# A nanobody against a Raineyella S4 domain protein

A tryptophan, broad and aromatic, sits in a helix at the site where this nanobody is modelled, near a strand and a run of acidic loop residues. The target is an RNA-binding S4 domain-containing protein from Raineyella, possibly just one domain of it. The structures and binding verdicts here all come from computation, not measurement.

Target sequence: MQSTSGPRTPGQDPQDTPPGAADDPISSAADEQTIKLGQFLKWANLAESGAEARELVQGGYVRVDGEVETRRGRHLHVGQQVTLAYPGEDEITVVVEDL

Starting nanobody: QVQLQESGGGLVMTGGSLRLSCAVSGRTRSVQASAWFRQAPGKEREFVSGMWLLDDSTYSADSVKDRFTISRDKTKNTVYLQMNSLKPEDTAVYYCAASRVHMSNRRPRLEDMHYWGQGTQVTVSS

Predicted structure:
């Protein structure tokens, strides 16, 4: 059975015109400092390079809040859980921190 | 797999110091947090000090925070516990533990640990 960290609603996906900004009065400005999934994998030492990060994400080995994500440009928000589930290895989970 | 091996325990007089080491080997990428726990005879295992490895944030139990310091050597994959001003109540088996989960908004907890060492005895005599 895959990780059961509970599906979170996938975050808002707008990069240019975020619809959540209309109803998120303050957090929208703070969310402009989000991190993309591929960059996060490198920052969290789950991938050693951009090429590895791309391969892990596009290969389906990475989940965001329990749901497989294949777009390395997916924006991540504080509180989301990123899981690397590479075959033959124990799963690793890193929570996106409130910085 | 991850293996943890403690060393540095022993007998020491009250007021003395010891440094425990925890060598981490195997798939070290899986280790996102390291922590020390201890267990005295007849008591439950309790948190001593811990560290989230991505940002090096550290936490220590109130009873030891002014006396014990957790640290690490990234190049040796080794985590340390420097124990100063030891008291008889510090007598316990000390365990190194590690977690596959990283989060830094709270201390690492017993239930977060996925890997454990065998333990090293620390005895503080009067």
């Amino acid at each position: 059975m895959q990780s059961t960290s509970g599906p979170r609603t996938p975050g808002q996906d707008p990069q240019d015109t975020p619809p959540g900004a209309a109803d998120d009065p303050i957090s929208s400005a703070a969310d402009e400092q989000t991190i993309k999934l591929g960059q996060f994998l490198k920052w969290a030492n789950l991938a050693e390079s951009g090429a590895e990060a791309r391969e892990l994400v596009q290969g389906g080995y990475v989940r965001v809040d329990g749901e497989v994500e294949t777009r390395r440009g997916r924006h991540l928000h504080v509180g989301q859980q990123v899981t690397l589930a590479y075959p033959g290895e124990d799963e690793i989970t890193v929570v996106v921190e409130d910085l | 797999q991850v293996q943890l091996q403690e060393s540095g325990g022993g007998l020491v007089m009250t007021g003395g110091s010891l440094r425990l080491s925890c060598a981490v080997s195997g798939r070290t990428r899986s280790v996102q947090a390291s922590a020390w726990f201890r267990q005295a005879p007849g008591k439950e295992r309790e948190f001593v000090s811990g560290m989230w490895l991505l940002d090096d944030s550290t936490y220590s139990a109130d009873s030891v925070k002014d006396r014990f310091t957790i640290s690490r050597d990234k190049t040796k994959n080794t985590v340390y516990l420097q124990m100063n001003s030891l008291k008889p109540e510090d007598t316990a088996v000390y365990y190194c533990a590690a977690s596959r989960v990283h989060m830094s908004n709270r201390r690492p907890r017993l239930e977060d640990m996925h890997y454990w060492g065998q333990g090293t005895q620390v005895t503080v005599s009067s």

Numbering runs sequentially along each chain, without an antibody numbering scheme. At the start, the binder's CDR1 loop meets the target's Glu52, Glu89 and Ile92, and CDR2 lies against Trp43. CDR3 pairs its backbone with the target strand at Thr93 and Val95. Each candidate is made from the best design so far, the current lead, and compared with it.

## 1. V101L

The binder's Val101, in CDR3, only grazes the target's Thr93. Per the model, binding moves upward after V101L, and this candidate becomes the current lead. Leu101 packs against Thr93, so its extra reach probably closes a small gap.

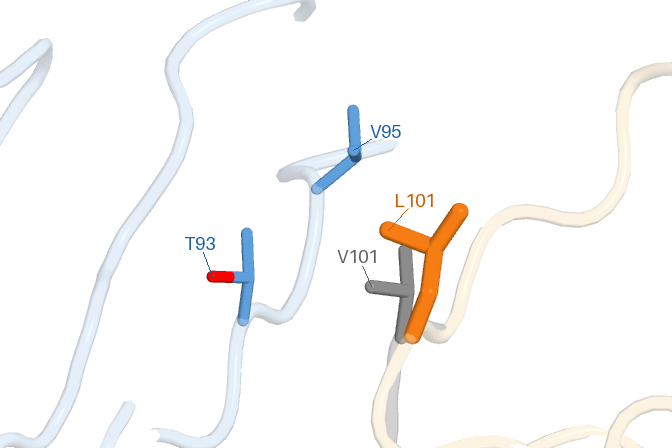
V101L beside target Thr93 and Val95, with the old side chain gray, the new one orange and target residues blue. The close-ups each come from a single predicted structure, whose polar contacts are dashed; the description keeps to bonds found in a majority of the models.

## 2. R29L and R100Y

Binder Arg29 forms salt bridges with target Glu52 and Glu89. Arg100 forms one with Asp90 and hydrogen-bonds to the backbone of Glu91 and Thr93. The double variant looks like a far worse binder in the prediction, and the current lead stays. No reliable pose emerges. Losing two positive charges opposite acidic residues is a likely cause, though neither replacement can be blamed individually.

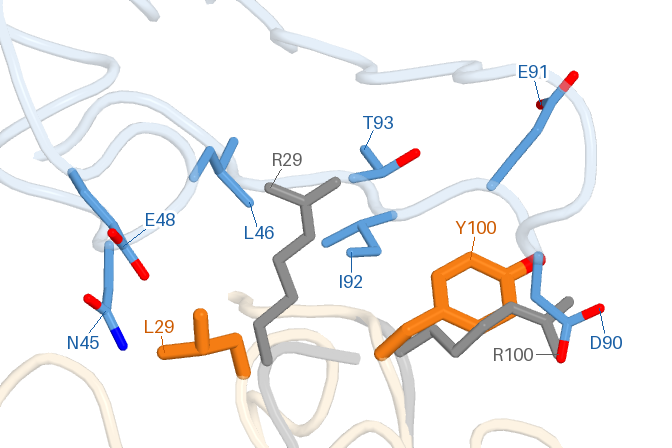
R29L and R100Y laid onto the earlier design's pose, near target Leu46, Asp90, Glu91 and Ile92.

## 3. D112E

Binder Asp112, in CDR3, has no steady contact with the target. With D112E in place, predicted binding is about the same, and the replacement is not kept. Glu112 also makes no lasting contact. A backbone hydrogen bond from binder Ser104 to target Glu97 disappears at no apparent cost.

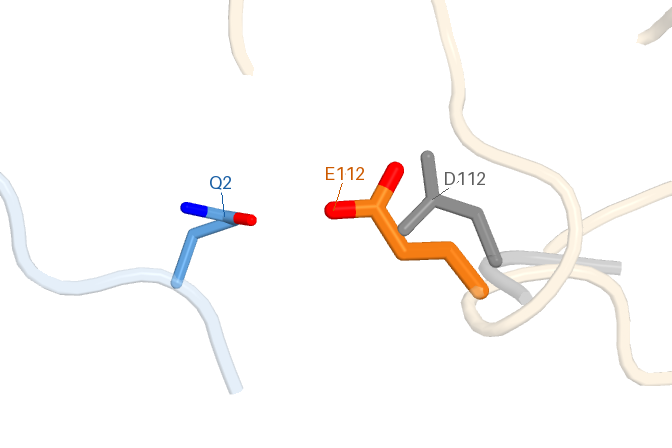
D112E with target Gln2.

## 4. S30H and H102R

Binder Ser30 rests on target Ile92, while His102 lies against Val94 and pairs its backbone with Thr93 and Val95. Judged against the current lead, this candidate's predicted hold is far looser, and both replacements are dropped. The model cannot place it with confidence. Either larger side chain might crowd the strand, but their effects cannot be separated.

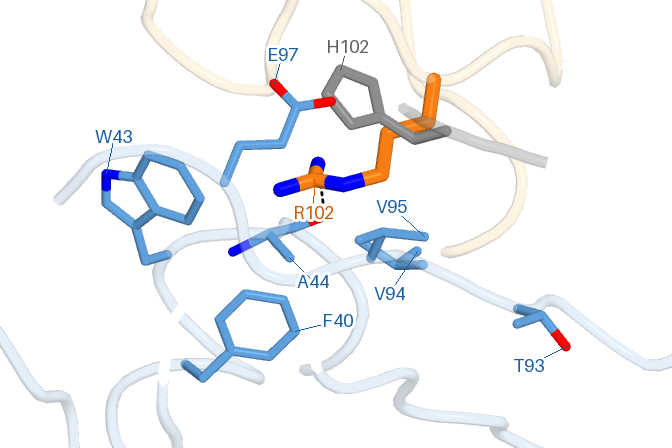
H102R among target Trp43, Thr93, Val94, Val95 and Glu97.

## 5. S104G

Binder Ser104 hydrogen-bonds to target Glu97, with its backbone taking part. With S104G, the nanobody plausibly binds better, going by the model, and it becomes the current lead. Gly104 hardly reaches Glu97, but binder His102 now packs against that residue and hydrogen-bonds to it. Binder Arg27 also gains a bond to the backbone of target Asp90. Glycine's flexibility may let CDR3 settle into a better fit.

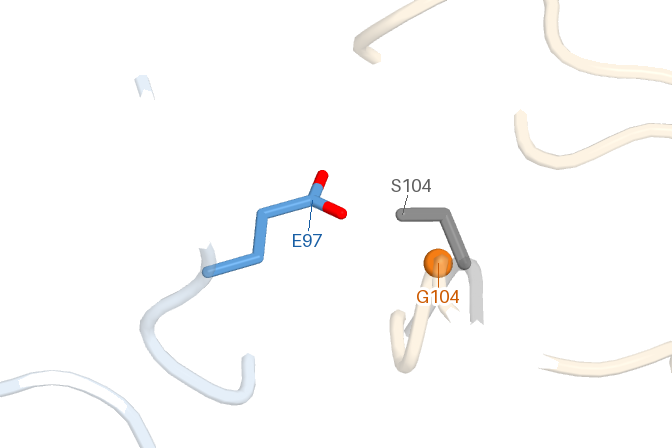
S104G beside target Glu97.

## 6. L54R

Binder Leu54, in CDR2, packs against target Trp43, Ala44 and Val94. Under L54R, predicted affinity falls sharply, so leucine stays. The candidate has no dependable pose. A long, charged side chain is probably a poor match for this nonpolar patch between helix and strand.

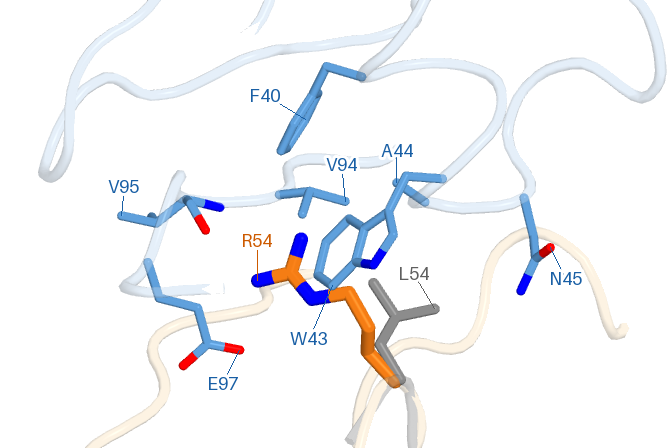
L54R laid onto the earlier design's pose, near target Phe40, Trp43, Ala44 and Val94.

## 7. L54F

Phenylalanine replaces the same binder leucine on target Trp43, Ala44 and Val94. Per the model, binding moves steeply downward after L54F, and the current lead is unchanged. No convincing pose is found. The ring is hydrophobic too, which suggests that shape matters here as well as nonpolar character.

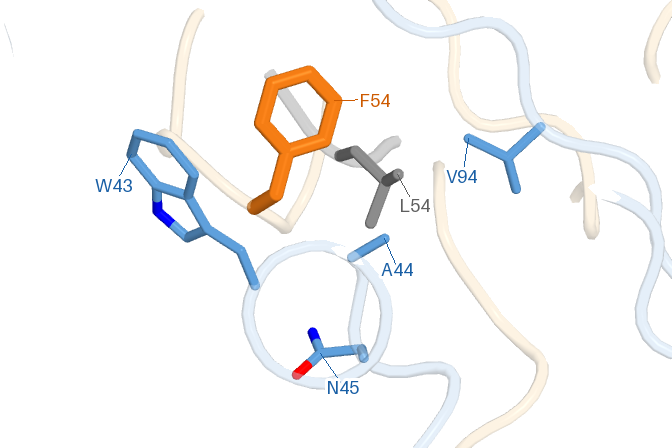
L54F with target Trp43, Ala44, Asn45 and Val94.

## 8. S30A and M103I

Binder Ser30 lies against target Ile92, and Met103 against Val95. This variant looks like a better binder in the prediction, and both replacements are carried forward. Ala30 keeps the Ile92 contact, which binder Arg27 now shares, while Ile103 only brushes Val95 and Glu97. Alanine may suit a nonpolar neighbor, and branched isoleucine may steady an extended backbone, but neither can be credited alone.

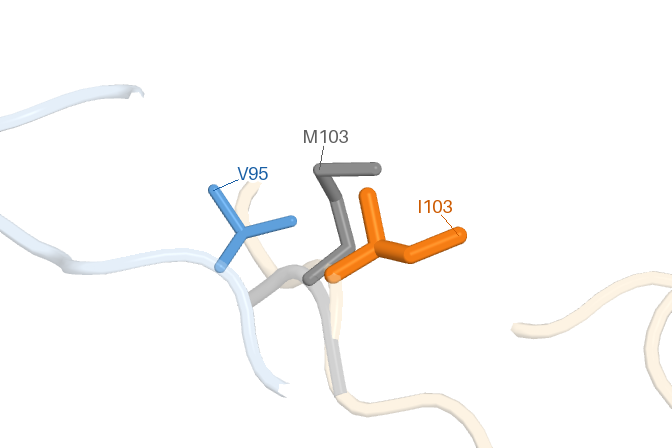
M103I beside target Val95.

## 9. L54E and R100A

Binder Leu54 touches target Trp43 and Ala44, while Arg100 packs along Asp90 and Glu91 and forms a salt bridge with Asp90. With both replacements in place, predicted binding is far weaker, and neither is kept. The pose is uncertain. A carboxylate on the nonpolar patch and a lost salt bridge could each contribute.

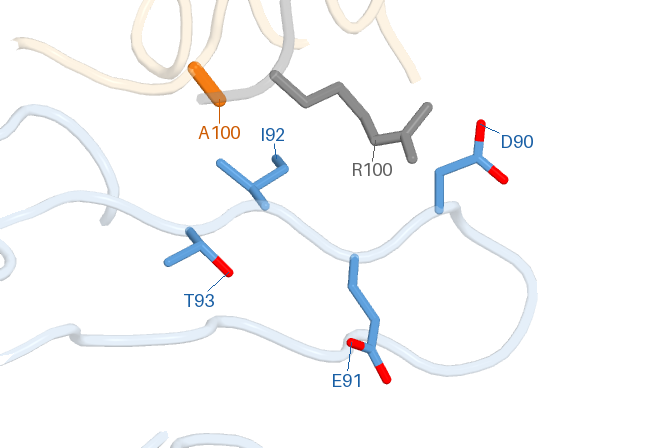
R100A with target Asp90, Glu91, Ile92 and Thr93.

## 10. L101Y and H102Y

In the current lead, binder Leu101 only skims target Thr93. His102 pairs with the strand, packs against Val94 and Glu97, and hydrogen-bonds to Glu97. The double variant's predicted hold is looser, and it is set aside. Yet Tyr101 packs against Thr93, Tyr102 reproduces the histidine's contacts, and binder Ile103 gains packing on Val95. The contacts do not explain the decline.

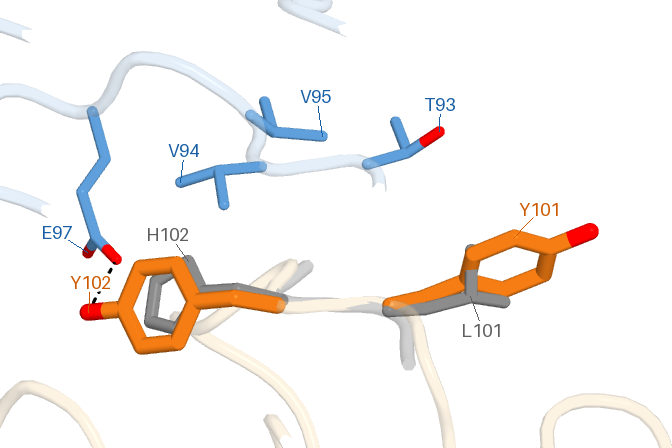
L101Y and H102Y along target Thr93, Val94, Val95 and Glu97.

## 11. D112E

Binder Asp112 still has no steady target contact when this replacement is tried on the current lead. By the model's account, the candidate plausibly binds about the same, and aspartate stays. Glu112 finds no partner either, as expected of a conservative change away from the interface.

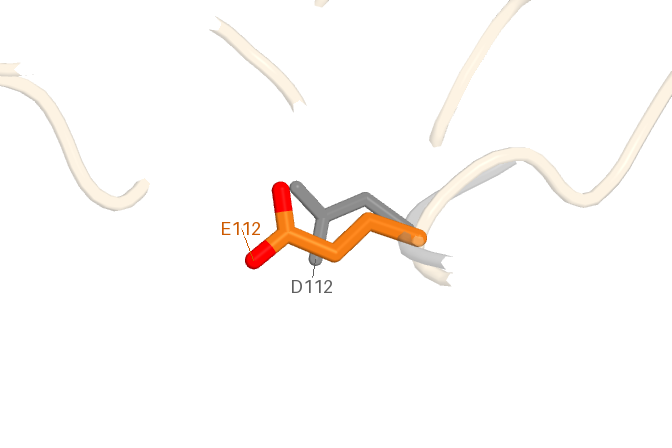
D112E, with no target residue close enough to draw.

## 12. D55N

Binder Asp55, in CDR2, sits near target Glu97, putting two negative charges close together. Under D55N, predicted affinity goes up, and the candidate becomes the current lead. Asn55 packs against Glu97 and hydrogen-bonds to it. The amide probably removes a repulsion and supplies a hydrogen-bond donor with almost no change in size.

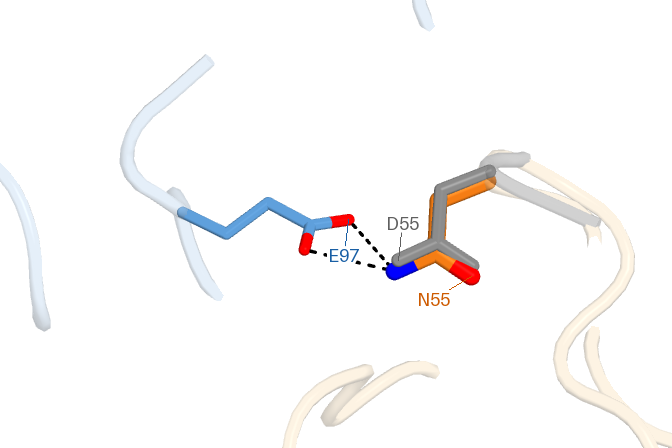
D55N beside target Glu97.

## 13. N55S

Binder Asn55 has both packing and a hydrogen bond with target Glu97. Per the model, binding moves downward after N55S, so asparagine is retained. Ser55 makes only marginal contact with Glu97. Neutrality alone seems insufficient, since serine is uncharged too but apparently too short to make the bond.

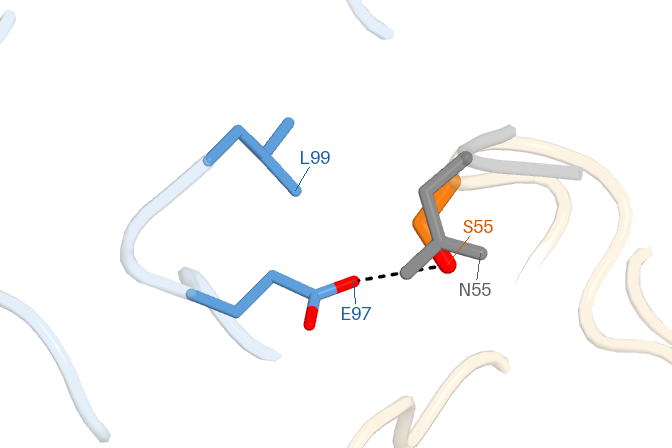
N55S with target Glu97 and Leu99.

## 14. L54T

Binder Leu54 covers target Trp43, Ala44 and Val94. The L54T variant looks like a far worse binder in the prediction and is discarded. It yields no trustworthy pose. Threonine is shorter, more polar and branched nearer the backbone, so it probably cannot reproduce leucine's fit.

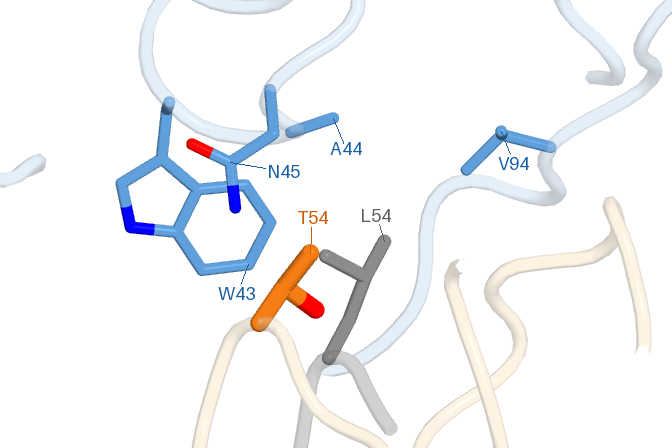
L54T with target Trp43, Ala44, Asn45 and Val94.

## 15. A30F

Binder Ala30 packs against target Ile92. With A30F in place, predicted binding is far weaker, and alanine stays. Phe30 touches Glu89 as well as Ile92, but binder Gln1 loses its hydrogen bonds to the backbone of target Gly88 and Asp90, and Arg27 loses its bond to Asp90. The ring probably pushes these partners apart, consistent with a position that prefers a small residue.

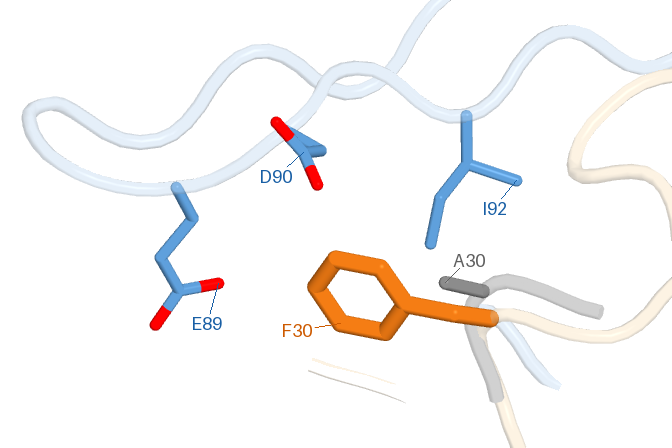
A30F near target Glu89, Asp90 and Ile92.

## 16. L54P and R100T

Binder Leu54 rests on target Trp43, Ala44 and Val94, and Arg100 has its salt bridge to Asp90. Judged against the current lead, this candidate's predicted hold is looser, and it is not adopted.

The pose shifts. Pro54 keeps Trp43 and Ala44 but loses Val94. Thr100 retains the bonds to the backbone of Glu91 and Thr93 and touches Ile92, but the salt bridge is gone. Elsewhere, binder Arg29 and Gln32 gain packing, while Arg27 and Asn55 lose contacts. The shift may partly accommodate the two smaller residues, whose separate effects are unknown.

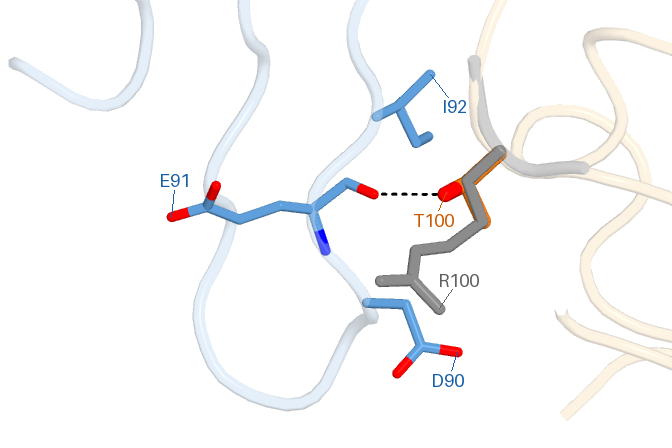
R100T with target Asp90, Glu91 and Ile92.

## 17. L54M

Methionine, flexible and nonpolar, replaces binder Leu54 against target Trp43, Ala44 and Val94. The model suggests that this candidate binds far worse, and leucine remains. Met54 keeps those contacts and adds Phe40 and Glu97, but binder Gln1 and Tyr115 lose their hydrogen bonds to target Asp90. The longer side chain may reseat the nanobody at the expense of distant contacts.

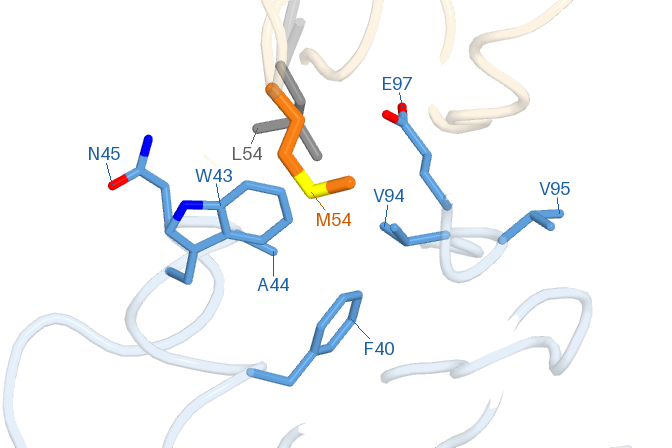
L54M among target Phe40, Trp43, Ala44, Val94 and Glu97.

## 18. Y115W

Binder Tyr115, in CDR3, hydrogen-bonds to target Asp90. Under Y115W, predicted affinity drops steeply, and the current lead stands. The model settles on no firm pose. Tryptophan is bulkier and lacks the hydroxyl, so it probably cannot offer Asp90 a donor in the same place.

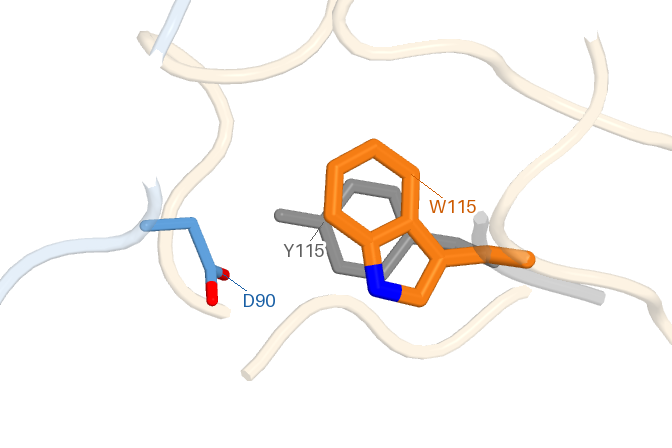
Y115W beside target Asp90.

## 19. I103L

Binder Ile103 has only a light contact with target Val95. Per the model, binding moves downward after I103L, and isoleucine is kept. Leu103 touches Val95 just as lightly. Binder Arg29 gains packing on target Leu46, but Leu54 loses Val94 and Leu101 loses Thr93. The side chain's branching may therefore matter through how it positions other residues.

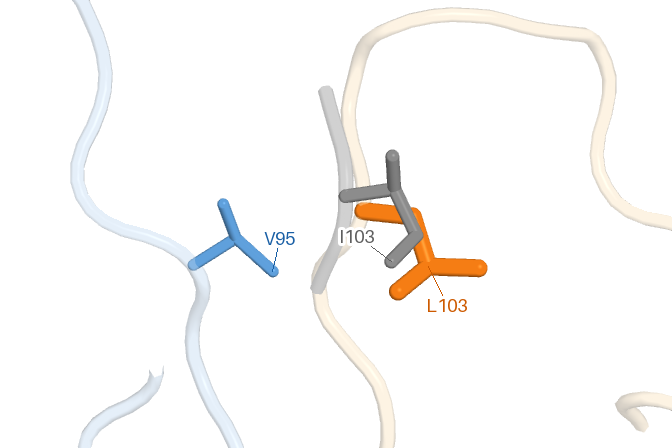
I103L beside target Val95.

## What the target favors

The best design overall is candidate 12, which carries S30A, D55N, V101L, M103I and S104G. It is predicted to bind far better than the starting nanobody, and its interface is modelled with confidence.

Final nanobody: QVQLQESGGGLVMTGGSLRLSCAVSGRTRAVQASAWFRQAPGKEREFVSGMWLLNDSTYSADSVKDRFTISRDKTKNTVYLQMNSLKPEDTAVYYCAASRLHIGNRRPRLEDMHYWGQGTQVTVSS

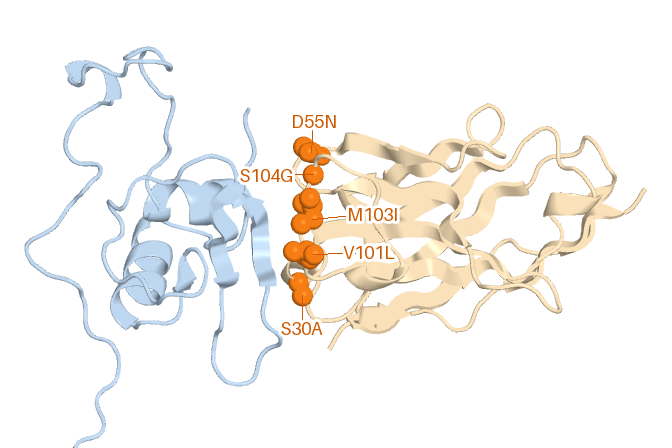
The whole final complex, with the target pale blue, the binder pale orange and the side chains that differ from the start as orange spheres.

The predictions favor positive charges and hydrogen-bond donors opposite the target's acidic residues. Binder Arg27 and Arg29 meet Glu89, Arg29 also meets Glu52, and Arg100, Tyr115 and Gln1 converge on Asp90. Every candidate lacking Arg29 or Arg100 fares worse, although each carries a second replacement. Opposite target Glu97, binder position 55 does best with asparagine, a neutral donor with enough reach.

Along the target strand, the favored arrangement keeps the backbone pairing of binder Arg100 and His102, with leucine at 101, isoleucine at 103 and flexible glycine at 104. Position 30, against target Ile92, appears to need a small side chain. The patch formed by target Trp43, Ala44 and Val94 favors leucine at binder position 54 over every alternative tried, even other hydrophobic ones.

The predictions argue against a negative charge beside target Glu97, bulky rings at binder positions 30 and 54, and tryptophan in place of Tyr115. They also warn against choosing a side chain just because it touches more of the target, since a local gain can come with lost hydrogen bonds elsewhere.